# Minibinder variants against a polymerase nucleotidyl transferase domain protein

The target was a polymerase nucleotidyl transferase domain-containing protein from Actinomycetes, and the sequence used may represent a single domain of it.

Target sequence: MTTDPTTSEALRARIAERRDEIEVVLRRYGATNLRLFGSVARGTATHQSDIDLMVDLSPSADNELLRVAGLTEELGDLLGTGVDVVAPTLLRETVSATAMSDAISV

Starting binder, 86 residues: SRFDVLEDVAEEFRASGKFTFSFDGNTAIVDFKSGVTVEFEPDKDDPDFMNMIFIDPDGNEEVIRFPGTEGVLRQLFKQILKVYAQ

A model of the two together, with the target as the first chain:
């Protein structure tokens, strides 16, 4: 795989372009504070990279794993590419620290 | 099929995770080293739904019923493996 800064820029632009549609999906799942992290946020994404997204989840009776799975599916469909949605409460301590350091609000 | 989806996800994570994956009739069973077990089975009353059963090491169960589309099931199982197969 080769890194390409324009790939990361293109993916960030796609998120911005469809931000209103993304917001509708986020509200349906009680999610807020959408942040980009990982290779797209660092500018090192490749054509094979998923878009790594982080959200905060409001309190709910619904299972958090199921909510994140639903967000991942719907946002992947919306953006037309692989998406991986995480919430800080589900991350391992080490991964959480790295993800939070990289995170960029979108 | 939904079971084909579960098999595909299990195969994808087999090398990176510490879990076992098997079927018992219509139930997919995932066992983790922590002693947690997760089971997936079709809902008996509505075939469009699945049940996810979390069983902790002490044997306590939590059952979560959800609309069992292949996409949701794929992402749900991936998230479970990311959390529990460490």
């Amino acid at each position: 795989m080769t890194t390409d800064p324009t790939t990361s820029e293109a993916l960030r632009a796609r998120i911005a372009e469809r931000r209103d549609e993304i917001e509708v999906v986020l509200r349906r799942y009680g999610a807020t504070n959408l942040r980009l992290f990982g290779s797209v946020a660092r500018g090192t994404a490749t054509h094979q990279s998923d878009i790594d997204l982080m959200v905060d989840l409001s309190p709910s009776a619904d299972n958090e794993l199921l909510r994140v799975a639903g967000l991942t599916e719907e946002l992947g469909d919306l953006l037309g590419t692989g998406v991986d949605v995480v919430a800080p409460t589900l991350l391992r301590e080490t991964v959480s620290a790295t993800a939070m350091s990289d995170a960029i609000s979108v | 099929s939904r079971f084909d989806v579960l098999e595909d996800v299990a195969e994808e994570f087999r090398a990176s995770g510490k879990f076992t994956f098997s079927f018992d009739g219509n139930t997919a069973i995932v066992d983790f080293k922590s002693g947690v077990t997760v089971e997936f089975e079709p809902d008996k009353d509505d075939p469009d739904f699945m049940n996810m059963i979390f069983i902790d090491p002490d044997g306590n169960e939590e059952v979560i019923r959800f609309p069992g589309t292949e996409g949701v099931l794929r992402q749900l199982f991936k998230q479970i493996l990311k959390v529990y197969a460490q």

The site on the target combined the helical residues Leu65, Leu66, Val68, Ala69, Gly70, Thr72, Glu73 and Leu90 with Asp84 and Val85 on a strand and Asn63 and Arg92 in loops. The starting binder faced it with helix 2 and strands 4 and 5.

All structures and changes in binding described here were predicted, and none was measured. Each variant was made from, and compared with, the best design at that point, called the parent.

## Helix 2 and strand 5 against the target's helical face

L76V, in binder helix 2, made binding far less likely, by the model. Leu76 had rested against target Leu65, Leu66 and Ala69, and with valine the binder could not be placed reliably. Valine is shorter and less suited to a helix, so it may have left this hydrophobic patch poorly filled.

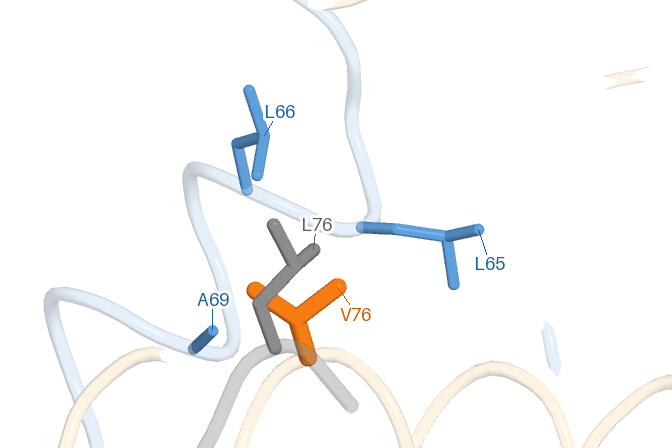
The L76V mutation, with the old side chain in gray, the new one in orange and target Leu65, Leu66 and Ala69 in blue. Throughout, dashed lines are the polar contacts of just the one model drawn; the text goes by what most predictions agree on, which may be fewer bonds.

The strand 5 variant I64Y+F66K was less likely to bind in the prediction. Binder Ile64 had touched target Asn63 and Leu66, and binder Phe66 had covered the same leucine. The variant's position was uncertain. A bulky tyrosine or a charged lysine could each have disturbed the packing around target Leu66, but their effects were not separated.

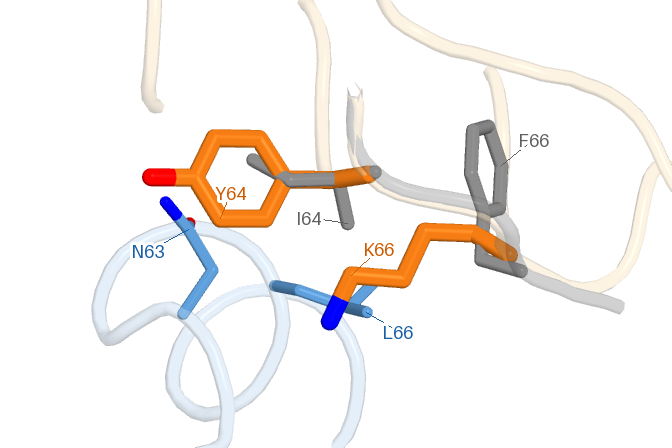
I64Y+F66K laid onto the parent's pose, beside target Asn63 and Leu66.

With V72N in helix 2, the modelled likelihood of binding fell sharply. Binder Val72 had only grazed target Leu66, Ala69 and Glu73, yet no dependable complex emerged for the variant. A polar amide was probably a poor neighbour for the target's leucine and alanine, whose side chains offer no hydrogen bonds.

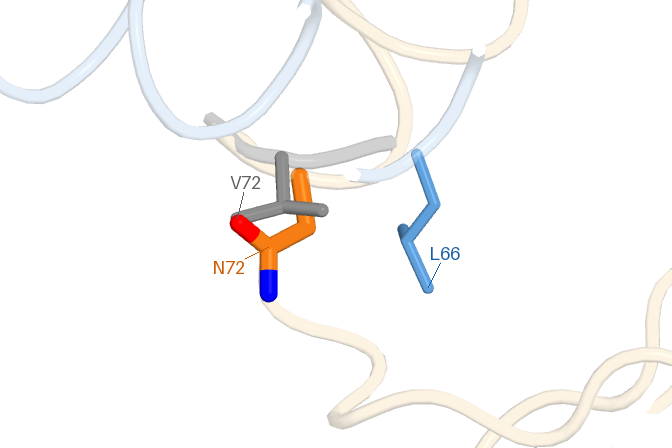
V72N superimposed on the parent's pose, next to target Leu66.

Q75M, also in helix 2, left the design much less likely to bind, by the model. Binder Gln75 had lain across target Ala69, Thr72 and Glu73, whereas the variant had no well-defined placement. Methionine has similar reach but lacks the amide, which suggested that this partly polar edge preferred a polar tip.

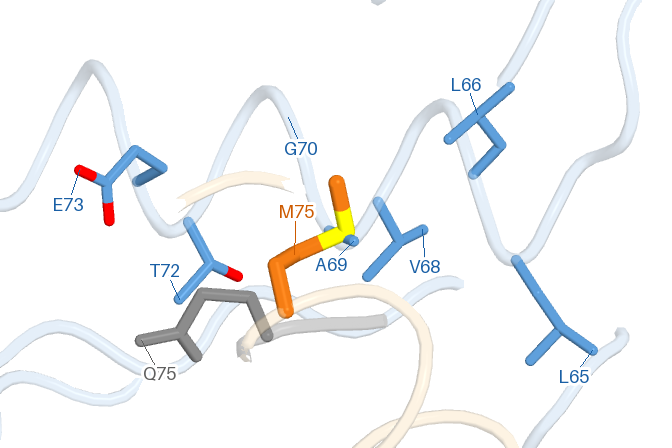
Q75M laid onto the parent's pose, with target residues including Ala69, Thr72 and Glu73.

The model judged I64V, on strand 5, more likely to bind. Binder Ile64 had contacted target Asn63 and Leu66, while valine retained only Asn63. Valine keeps the beta branching that suits a strand and may have fitted more easily, but the contacts did not explain the gain. This variant became the parent.

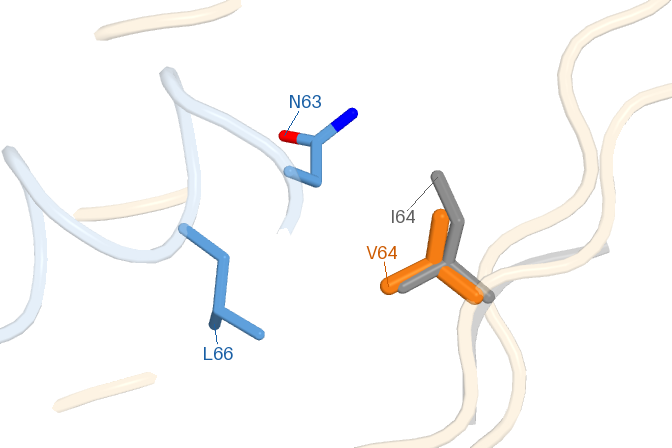
I64V beside target Asn63 and Leu66.

Q75F was far less likely to bind than the new parent, according to the model. The contacts of binder Gln75 with target Ala69, Thr72 and Glu73 gave way to an unresolved binding arrangement. Like methionine, phenylalanine removed the polar tip, and its rigid ring may also have crowded the target helix.

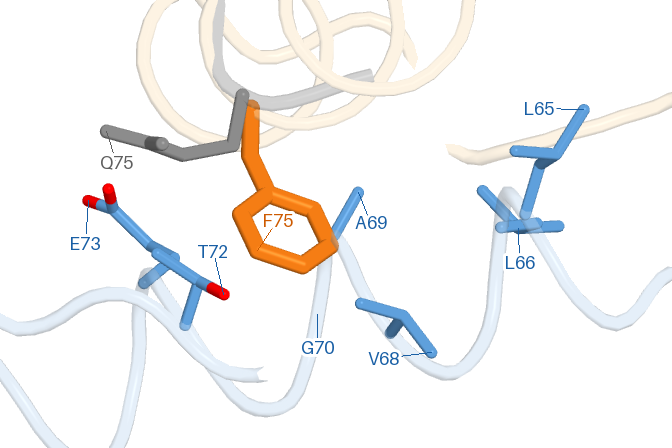
Q75F overlaid on the parent's pose, with the target stretch that includes Ala69, Thr72 and Glu73.

The helix 2 pair Q75A+L76F greatly lowered the predicted chance of binding. Binder Gln75 had met target Ala69, Thr72 and Glu73, and binder Leu76 had met target Leu65, Leu66 and Ala69. No trustworthy contacts could be assigned afterwards. A gap at position 75, excess bulk at 76, or both could have been responsible.

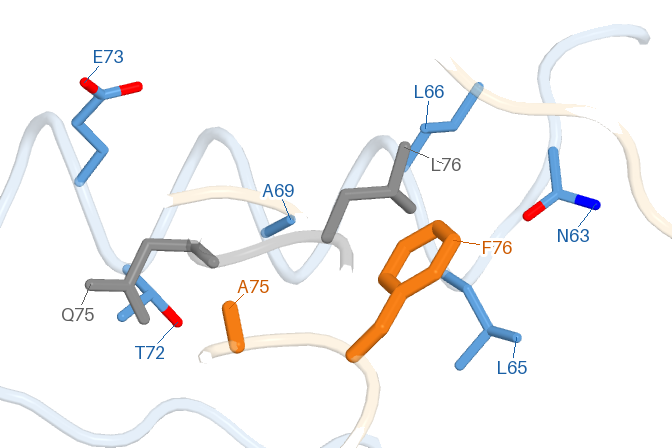
Q75A+L76F among target Asn63, Leu65, Leu66, Ala69, Thr72 and Glu73.

## Around target Leu65 and the neighbouring strand

On binder strand 4, F54Y made binding less likely, by the model. Phe54 had leaned on target Leu65, but tyrosine kept no consistent contact with the target. The added hydroxyl is costly to bury against a leucine and may have shifted the ring away.

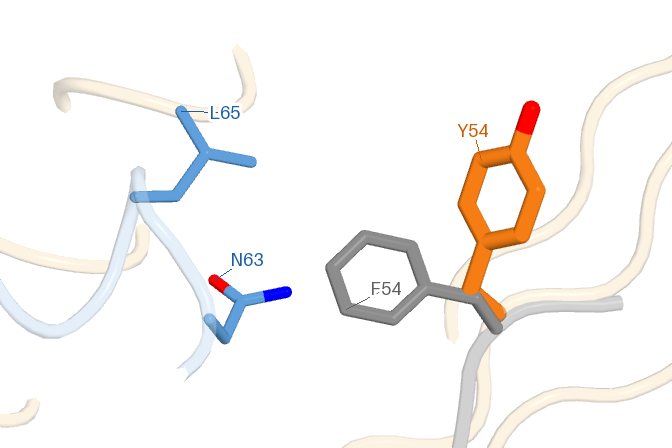
F54Y near target Asn63 and Leu65.

The Q79I variant, in helix 2, was predicted to be much less likely to bind. In the parent, binder Gln79 lay against target Val68 and formed a hydrogen bond to the backbone of target Val85. The variant found no convincing position. An isoleucine side chain cannot make that bond, so it probably removed an anchor to the target strand.

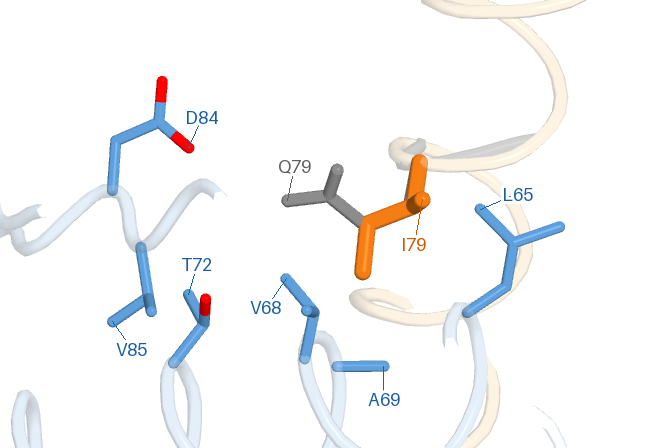
Q79I laid onto the parent's pose, with target residues including Val68, Asp84 and Val85.

For V72L+L76H, both in helix 2, the computed likelihood of binding dropped steeply. Binder Val72 had skimmed target Leu66, Ala69 and Glu73, while binder Leu76 had sat on target Leu65, Leu66 and Ala69. The new complex was too uncertain to interpret. A polar histidine in the hydrophobic centre was a plausible cause, although this pair alone could not establish that.

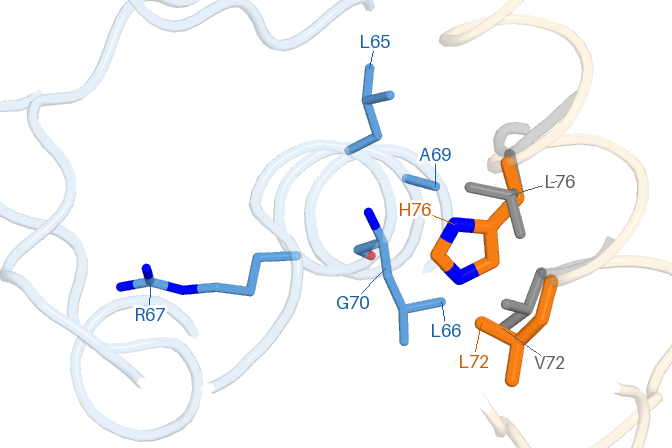
V72L+L76H superimposed on the parent's pose, with target Leu65, Leu66, Arg67, Ala69 and Gly70.

F13Y+L76A, spanning helices 1 and 2, was less likely to bind, by the model. The binder adopted a different pose, in which Ala76 kept target Leu65 but lost the leucine's contacts with target Leu66 and Ala69. Binder Tyr13 brushed target Asp84, where Phe13 had made no lasting target contact. The small alanine may have allowed the shift, but a contribution from tyrosine could not be excluded.

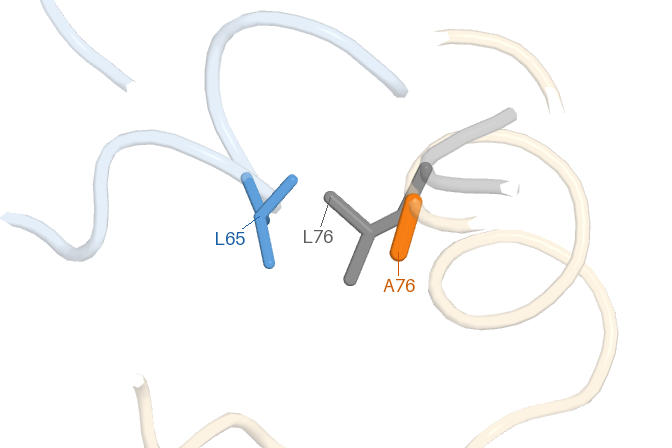
L76A beside target Leu65, with the parent binder laid onto the new pose.

The model rated V83I, late in helix 2, far less likely to bind. Binder Val83 had made only glancing contact with target Leu65 and Leu90, and the variant could not be positioned with confidence. There may have been no room for another methyl group, though such light contacts did not account for so large a loss.

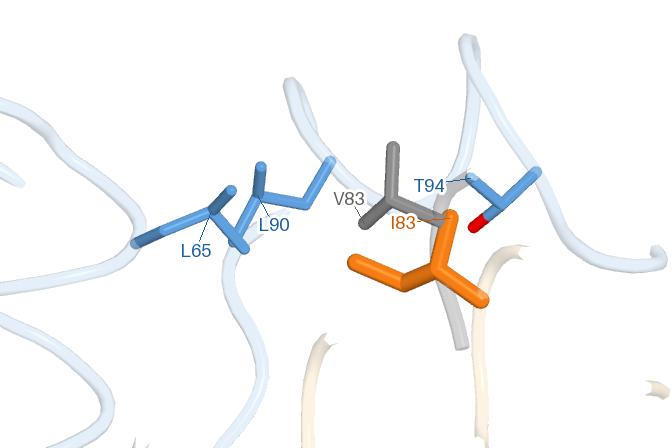
V83I with target Leu65, Leu90 and Thr94.

F54W on strand 4 made predicted binding much less likely. The parent's contact between binder Phe54 and target Leu65 had no reliable counterpart, because the variant's placement was unclear. Taken with F54Y, this suggested that the position disliked rings larger or more polar than phenylalanine.

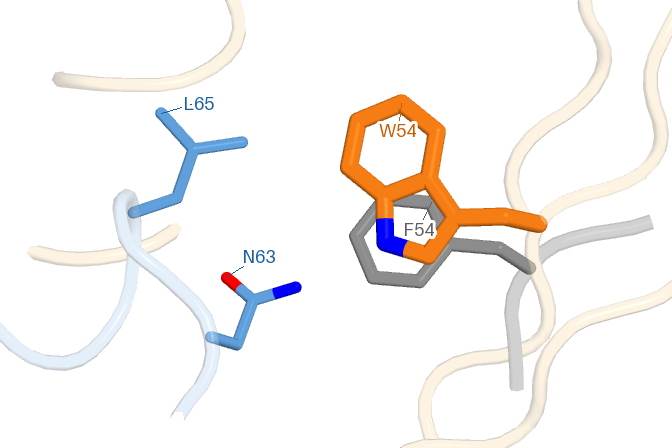
F54W next to target Asn63 and Leu65.

## Along helix 2 and beside target Asn63

V72L on its own was more likely to bind, by the model. Where binder Val72 had scarcely reached target Leu66, Ala69 and Glu73, leucine settled against Leu66 and Ala69. The longer, helix-friendly side chain probably extended the hydrophobic interface, consistent with the poor result for asparagine. This also pointed to histidine as the liability in V72L+L76H. The parent now carried I64V+V72L.

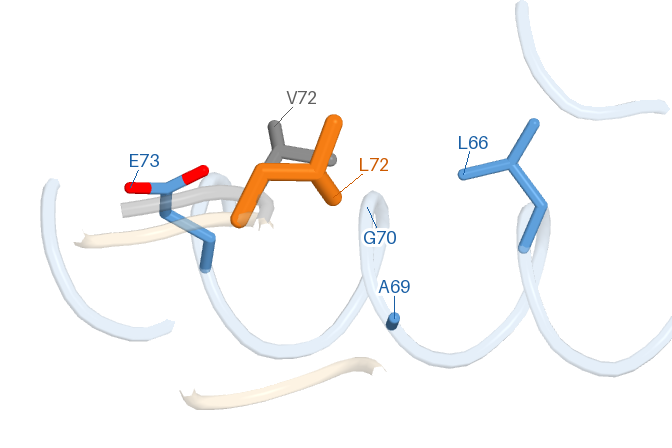
V72L facing target Leu66, Ala69, Gly70 and Glu73.

With F54I on strand 4, the modelled likelihood of binding stayed about level. Binder Phe54 had pressed on target Leu65, whereas isoleucine only brushed Asn63 and Leu65. Elsewhere, binder Glu62 gained a hydrogen bond to target Asn63 and binder Val64 gained contact with target Leu66, perhaps offsetting the looser fit. The mutation was not carried forward.

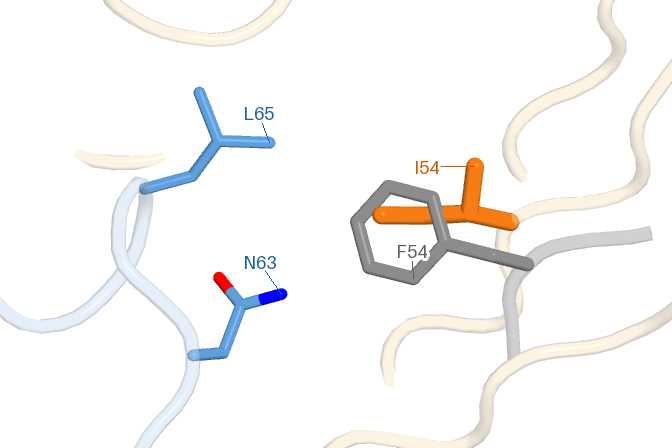
F54I alongside target Asn63 and Leu65.

E62N, on strand 5, was about as likely to bind as the parent in the prediction. Binder Glu62 had touched target Asn63 only lightly, and asparagine made no persistent contact, so there was apparently little to lose. The parent kept its glutamate.

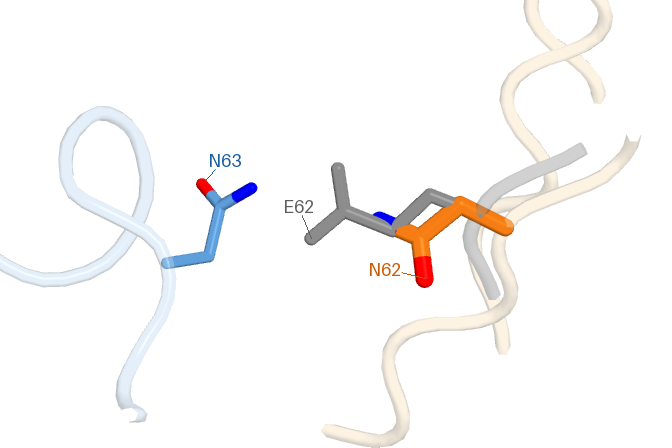
E62N near target Asn63.

The helix 2 combination K78R+I80V made binding more likely, by the model. Binder position 78 had no regular target contact as lysine or arginine, and position 80 just reached target Leu65 as either isoleucine or valine. Binder Val64, however, gained contact with target Leu66. A small adjustment of the helix against the strands was possible, but the local contacts did not explain the result, and neither mutation could be credited alone. Both joined the parent.

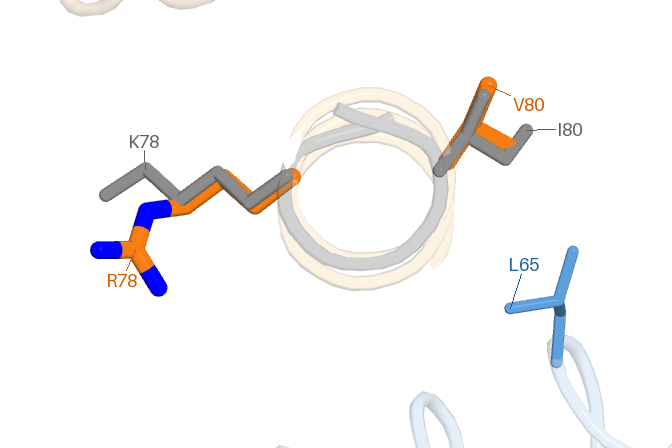
K78R+I80V shown with target Leu65.

G71E, early in helix 2, left the design far less likely to bind, according to the model. Binder Gly71 had been in marginal contact with target Glu73, and the new glutamate lay directly against it. Binder Gln86 also lost its contact with target Arg92. Bringing like charges together probably cost more than the added contact returned.

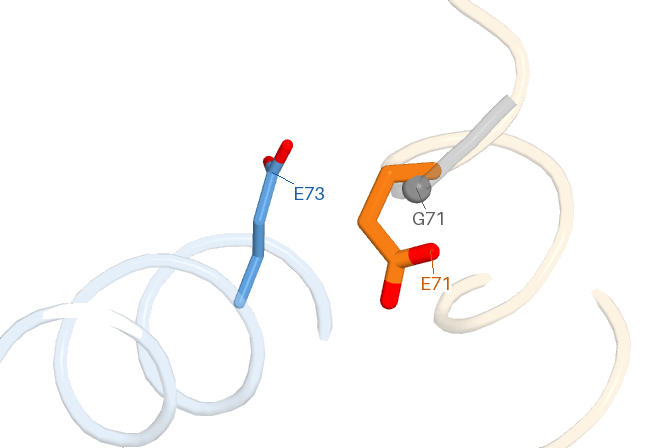
G71E beside target Glu73.

## The interface as a whole

The best design overall carried I64V+V72L+K78R+I80V. By the model, it was far more likely to bind than the starting design, and its interface was predicted with confidence.

Final binder sequence: SRFDVLEDVAEEFRASGKFTFSFDGNTAIVDFKSGVTVEFEPDKDDPDFMNMIFIDPDGNEEVVRFPGTEGLLRQLFRQVLKVYAQ

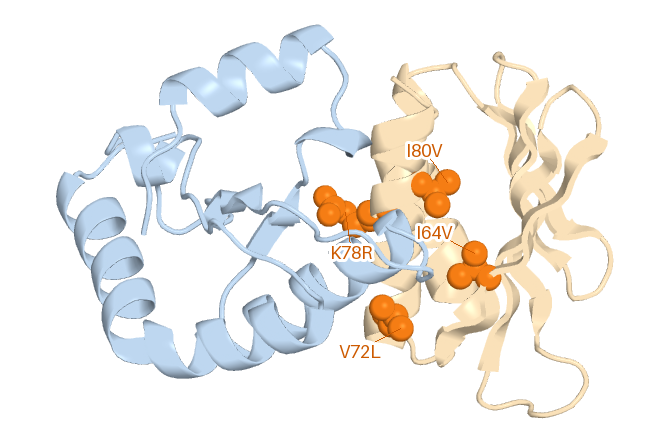
The whole final complex, with the target in pale blue, the binder in pale orange and side chains that differ from the start as orange spheres.

The predictions favored a closely fitted hydrophobic centre over target Leu65, Leu66 and Ala69. Binder Leu76 lay across this patch, and every variant that replaced it fared worse, although only valine was tested alone. At binder position 72, leucine was preferred to valine, and asparagine was strongly disfavored. Around this centre, binder Phe54 covered target Leu65, binder Val64 and Phe66 met target Leu66, and binder Val83 rested on target Leu65 and Leu90. Valine was preferred to isoleucine at both 64 and 83, while position 54 accepted phenylalanine or isoleucine.

At the rim, the predictions favored glutamine at binder position 75, against target Ala69, Thr72 and Glu73, and at 79, against target Val68 and Ala69 with a hydrogen bond to the Val85 backbone. The salt bridge from binder Lys82 to target Asp84 and the contact from binder Gln86 to target Arg92 were present in the final design but never directly tested. Binder Glu62 ended up hydrogen-bonded to target Asn63, though it had tolerated asparagine earlier. Binder Arg78 and Val80 were supported only as a pair.

The changes to avoid, by these predictions, were shortening binder Leu76, putting polar groups against the target's leucines, giving either rim glutamine a hydrophobic replacement, enlarging binder positions 54 or 83, and placing an acidic side chain against target Glu73.